# Side-chain swaps in a nanobody designed against a CXXX repeat peptide modification system protein

The target is a bacterial CXXX repeat peptide modification system protein, possibly a single domain of it.

Target sequence: MHSEKVGMVTQEEKNRVMSLHERILGLEELLVSYGRQANIQEEKDELYERLVTDIGATKLKLQNWWDDMYCKYHWKSLEGCNWHIDFQTNEIFLDKNTP

Starting nanobody, numbered sequentially rather than by an antibody scheme: QVQLQESGGGLVQAGGSLRLSCAASGSDGYFFGMGWYRQAPGKEREFVAGIILGVITNYADSVKGRFTISRDNAKNTVYLQMNSLKPEDTAVYYCAVENLLSPPAGGDYEDGYNYWGQGTQVTVSS

Every structure here is computed, and every statement about binding is inferred from those structures rather than measured.

## Phenylalanine 32 to glutamate

In the binder's CDR1, Phe32 rests against the target's helical residues Ile24, Ile55 and Lys59. With glutamate there, predicted binding is weaker. Glu32 only grazes the target's His21 and Lys59, so the likely cost is lost hydrophobic cover over the isoleucines. The starting design remains the running best.

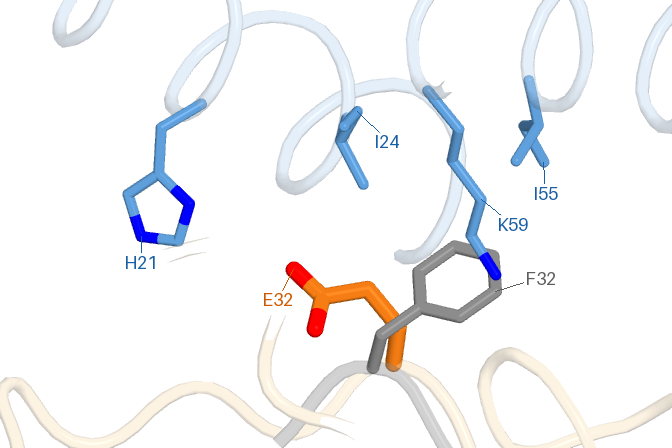
Phenylalanine 32 (gray) to glutamate (orange), with the target's His21, Ile24, Ile55 and Lys59 in blue. These views use one predicted model apiece and draw its polar contacts as dashes; the text goes by what most predictions agree on, which may be fewer bonds.

## Glycine 54 to arginine and tyrosine 109 to arginine

The binder's Gly54, in CDR2, has no lasting target contact, while Tyr109, in CDR3, lies against the target's Gln63, Trp66 and Asp67. Swapping both gives stronger predicted binding, and this candidate becomes the running best.

Arg54 forms salt bridges with the target's Glu28 and Glu29 and a backbone hydrogen bond to Glu28, whereas Arg109 finds no stable partner. Charge pairing on this acidic helix is a plausible source of the gain, although neither swap is tested alone.

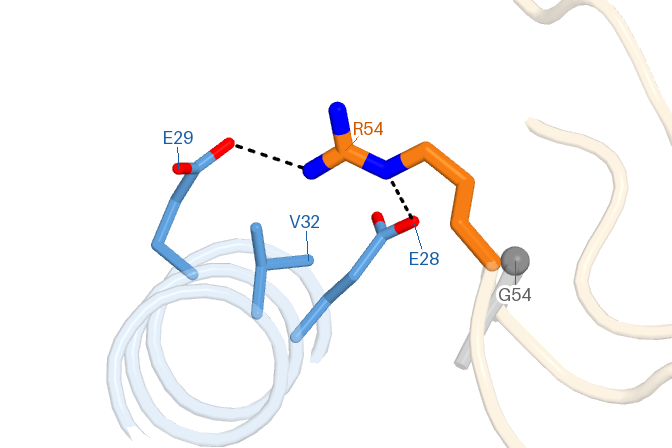
Glycine 54 to arginine, with the target's Glu28, Glu29 and Val32.

## Tyrosine 115 to histidine

Tyr115 of CDR3 contacts the target's Asn82, Asp95 and Asn97 and hydrogen-bonds to Asp95. Predicted binding is far weaker with histidine, and the swap is dropped. His115 merely brushes Asn82, and the binder's Trp116 and Gln118 lose their hold on the target's Asn97 and Pro99. Tyrosine's longer reach probably secures this whole edge of the interface.

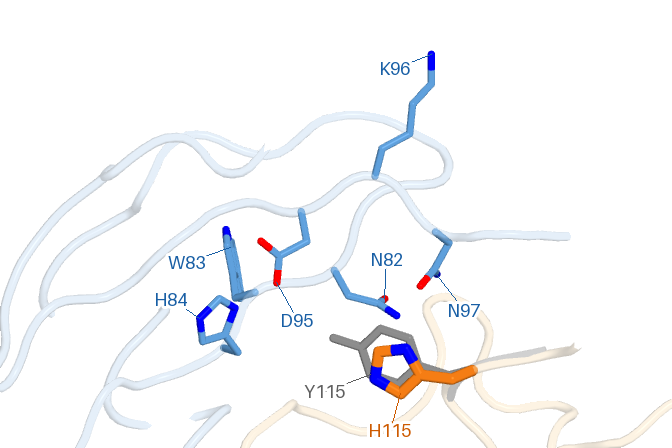
Tyrosine 115 to histidine, with target residues including Asn82, Asp95 and Asn97.

## Glutamate 110 to leucine

CDR3's Glu110 makes no persistent contact with the target. Leucine leaves predicted binding essentially unchanged and is not kept. It also fails to engage the target, which probably explains why losing the charge matters so little.

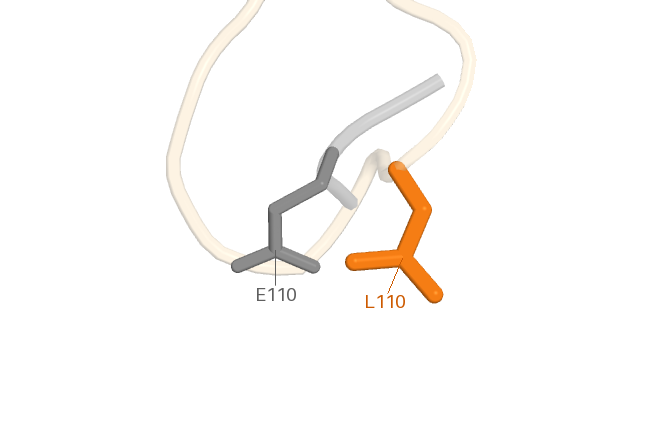
Glutamate 110 to leucine, with no target residue near enough to draw.

## Asparagine 114 to threonine

The binder's Asn114, in CDR3, hydrogen-bonds through its backbone to the target's Asn82. The threonine candidate has weaker predicted binding and is set aside. That bond disappears, the binder shifts, and Thr114 only skims the target's Asn82 and Asn97. Branching close to the backbone may disfavor the conformation the bond requires.

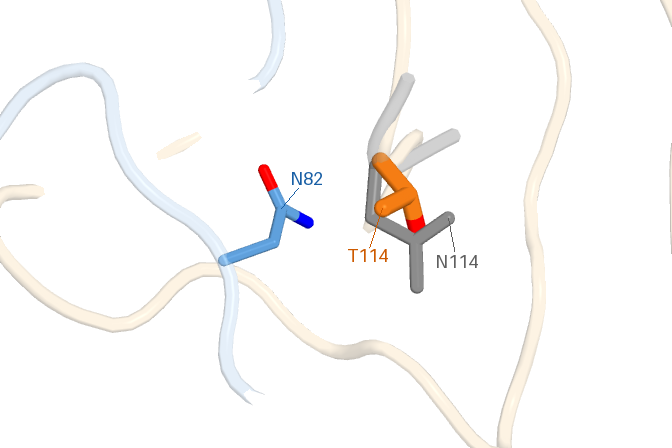
Asparagine 114 to threonine, beside the target's Asn82.

## Phenylalanine 32 to methionine and serine 102 to arginine

The binder's Phe32 covers the target's Ile24, Ile55 and Lys59, and Ser102, in CDR3, hydrogen-bonds to the backbone of the target's Trp83. Together the swaps weaken predicted binding, so neither is retained.

In a shifted pose, Met32 keeps only Lys59. Arg102 trades the Trp83 bond for contacts with the target's Asn82 and His84 and a salt bridge to Asp95. Uncovering the isoleucines may again be costly, but the two effects cannot be separated.

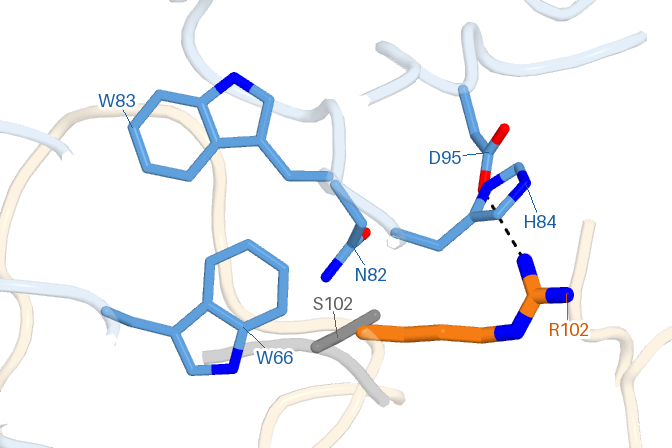
Serine 102 to arginine, with target residues including Asn82, Trp83, His84 and Asp95.

## Tyrosine 30 to arginine

Tyr30 of CDR1 lies along the target's His21, Leu25 and Glu28, hydrogen-bonding to Glu28. Arginine makes predicted binding weaker, and tyrosine stays. Arg30 retains only Leu25, and the binder's Arg54 loses its backbone bond to Glu28. A broad ring seems to suit this helix surface better than a flexible, charged chain.

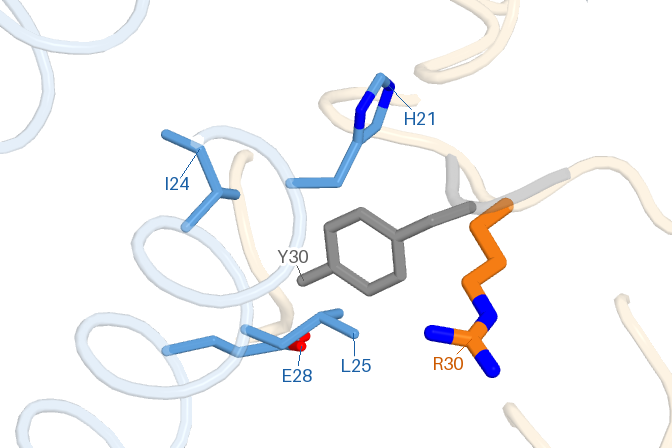
Tyrosine 30 to arginine, with the target's His21, Ile24, Leu25 and Glu28.

## Proline 104 to histidine

Pro104 of CDR3 touches the target's Gln63. Predicted binding is about the same with histidine, so the running best stands. The pose moves, leaving His104 in glancing contact with the target's Cys81, Asn82 and Trp83. The binder's Leu100 gains the target's Leu62 and Trp66 but loses Ile24, and such exchanges may roughly cancel.

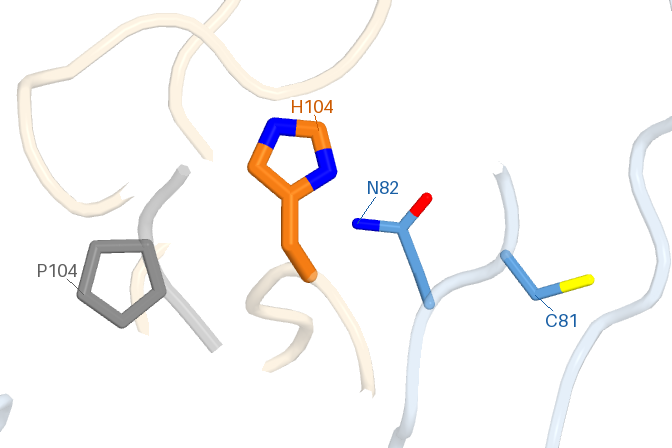
Proline 104 to histidine, with the old binder laid onto the new pose near the target's Cys81 and Asn82.

## Serine 102 to proline

The binder's Ser102 hydrogen-bonds to the backbone of Trp83, on a target strand. Proline makes predicted binding far weaker and is discarded. The model cannot place this candidate with confidence, so its contacts offer no explanation. Proline lacks both the hydroxyl and the backbone NH, and its rigidity could keep CDR3 from lining up with the strand.

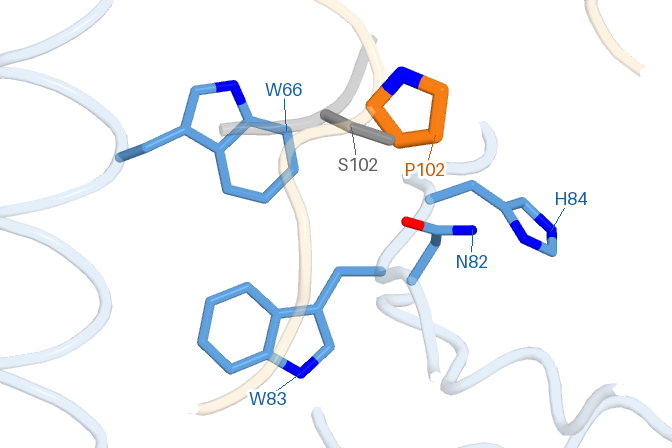
Serine 102 to proline, with the target's Trp66, Asn82, Trp83 and His84.

## Isoleucine 56 to methionine

In CDR2, Ile56 lies only loosely against the target's Leu31, Tyr48 and Val52. The swap makes no appreciable difference to predicted binding and is not carried forward. Met56 does settle against Tyr48, but this contact appears too peripheral to matter.

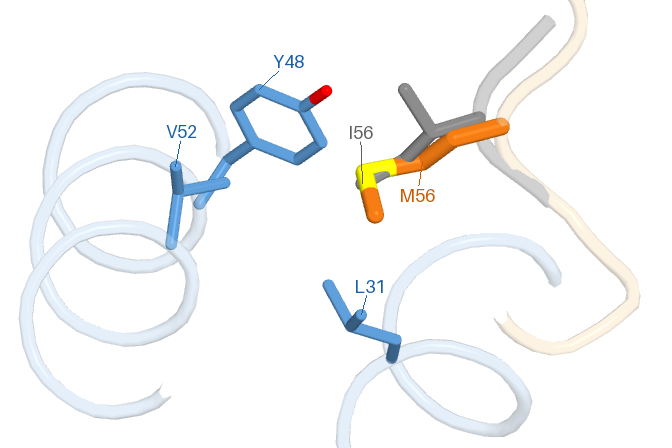
Isoleucine 56 to methionine, with the target's Leu31, Tyr48 and Val52.

## Leucine 101 to isoleucine and serine 102 to leucine

CDR3's Leu101 pairs its backbone with the target's Ile85 and nestles against Ile85 and Phe87, while Ser102 bonds to the backbone of Trp83. Predicted binding is much weaker for the double swap, which is rejected.

The binder shifts, with Ile101 touching the target's His21 and Phe87 and Leu102 touching His84. Both hydrogen bonds are gone, suggesting that disrupted strand pairing is responsible, though either swap could be the cause.

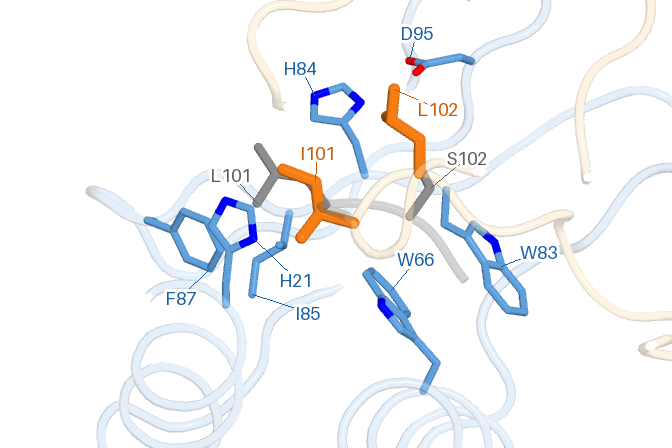
Leucine 101 to isoleucine and serine 102 to leucine, with target residues including Trp83, His84, Ile85 and Phe87.

## Tyrosine 30 to arginine and phenylalanine 32 to tyrosine

The binder's Tyr30 contacts the target's His21, Leu25 and Glu28, and Phe32 contacts Ile24, Ile55 and Lys59. This pair yields weaker predicted binding than the running best and is not adopted.

Arg30 now forms a salt bridge with Glu28 but again loses His21, and Tyr32 loses Ile24. Because the arginine alone already weakens predicted binding, the effect of Tyr32 remains uncertain.

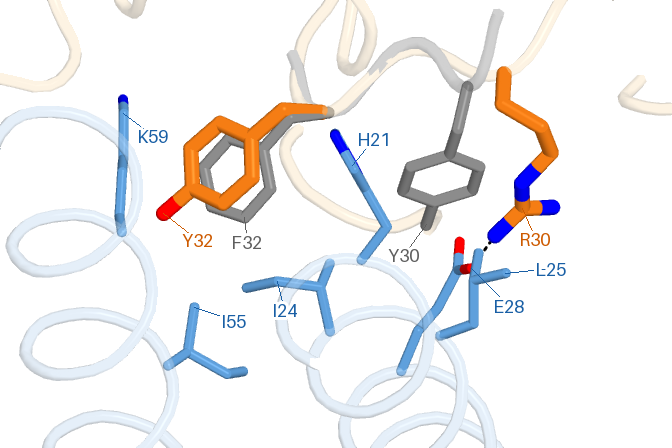
Tyrosine 30 to arginine and phenylalanine 32 to tyrosine, with target residues including His21, Ile24, Glu28 and Ile55.

## Proline 103 to isoleucine

Pro103 of CDR3 sits against the target's Trp66 and Trp83. Isoleucine strengthens predicted binding and enters the running best.

Ile103 keeps both tryptophan contacts and makes a backbone hydrogen bond with Trp83, which proline made in the starting design but had since lost. The binder's Leu101 gains a bond to the target's His84, and Ser102 moves from Trp83 to Asn82 and His84. A hydrophobic, strand-favoring residue probably helps the loop align with the target strand.

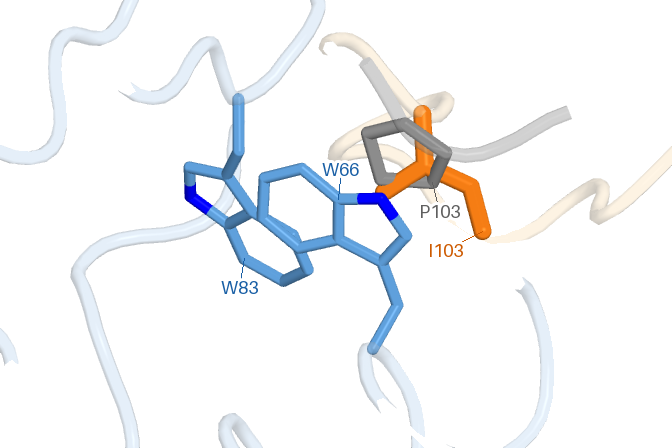
Proline 103 to isoleucine, with the target's Trp66 and Trp83.

## Leucine 53 to valine

CDR2's Leu53 contacts the target's Glu28, Leu31 and Ile55. Predicted binding is stronger with valine, giving a new running best. Val53 touches the same residues, so its own contacts do not explain the gain. The smaller side chain may let CDR1 settle closer, since the binder's Asp28 now hydrogen-bonds to the target's His21 and Tyr30 reaches Ile24.

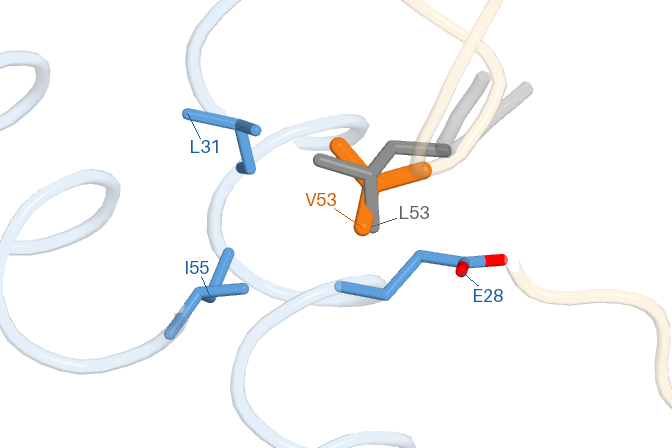
Leucine 53 to valine, with the target's Glu28, Leu31 and Ile55.

## Isoleucine 103 to valine

The binder's Ile103 leans on the target's Trp66 and Trp83 and pairs with the Trp83 backbone. Valine holds predicted binding about level, and isoleucine is retained. Val103 preserves all these interactions, suggesting that either branched hydrophobic side chain suffices.

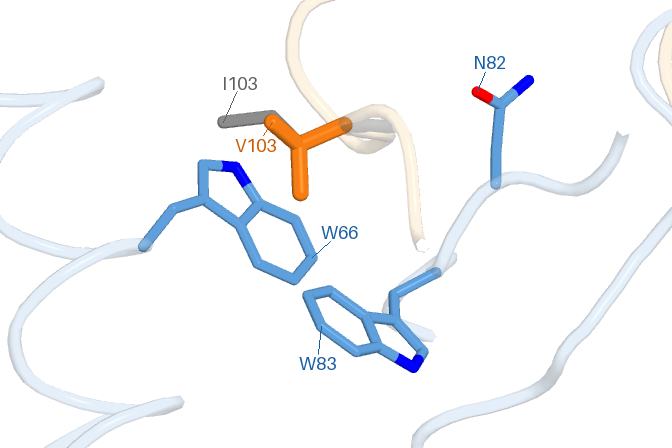
Isoleucine 103 to valine, with the target's Trp66, Asn82 and Trp83.

## Serine 102 to valine and isoleucine 103 to glutamate

The binder's Ser102 now touches the target's Asn82 and hydrogen-bonds to His84, while Ile103 contacts Trp66 and Trp83. With both swapped, predicted binding is weaker, and the running best is unchanged.

Val102 loses His84, and the binder's Leu101 loses its bonds to the target's His84 and Ile85. Glu103 keeps the tryptophan contacts but brings a negative charge near the target's Asp67. Lost hydrogen bonds, repulsion or both could be responsible.

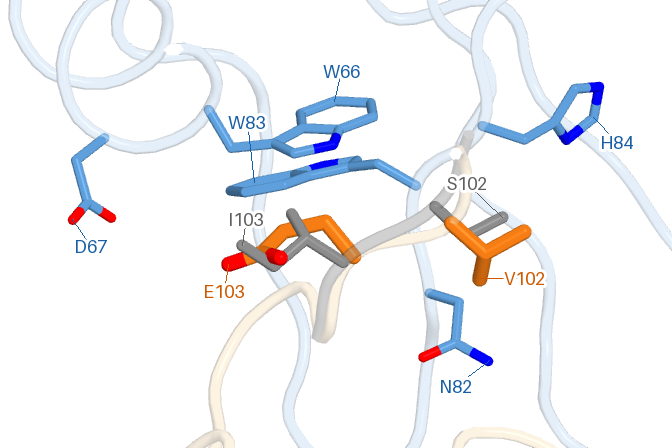
Serine 102 to valine and isoleucine 103 to glutamate, with target residues including Trp66, Asp67, Trp83 and His84.

## The resulting design

The overall best carries leucine 53 to valine, glycine 54 to arginine, proline 103 to isoleucine and tyrosine 109 to arginine. Its predicted binding is far stronger than that of the starting design, and its interface is modelled with confidence.

Final sequence: QVQLQESGGGLVQAGGSLRLSCAASGSDGYFFGMGWYRQAPGKEREFVAGIIVRVITNYADSVKGRFTISRDNAKNTVYLQMNSLKPEDTAVYYCAVENLLSIPAGGDREDGYNYWGQGTQVTVSS

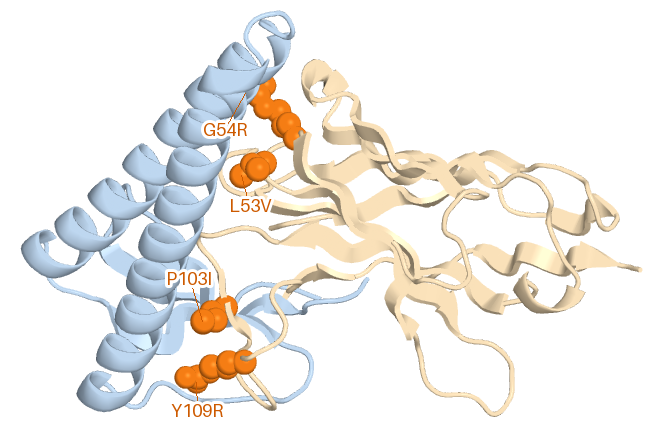
The whole final complex, with the target in pale blue, the binder in pale orange and the side chains that differ from the start as orange spheres.

## What the predictions favor against this target

On the target's helices, the predictions favor aromatic cover, with binder Tyr30 along His21, Leu25 and Glu28, and Phe32 over Ile24, Ile55 and Lys59. They prefer a compact valine at binder position 53. Arg54 complements the target's Glu28 and Glu29, although its benefit is seen only together with Arg109.

Along the target's strand from Cys81 to Ile85, they favor intact backbone pairing with CDR3. This goes with leucine at binder position 101, a small, polar serine at 102, and isoleucine or valine at 103 against the target's Trp66 and Trp83. The binder's Asn114 and Tyr115 hold the adjoining edge at the target's Asn82, Asp95 and Asn97.

The clearest binder swaps to avoid are proline at 102 and histidine at 115, followed by arginine at 30, glutamate at 32 and threonine at 114. Every replacement of Ser102 accompanies weaker predicted binding, though only proline is tested alone, and an acid at 103 is suspect near the target's Asp67. Binder positions 56, 104 and 110 tolerate the swaps tried without a predicted gain.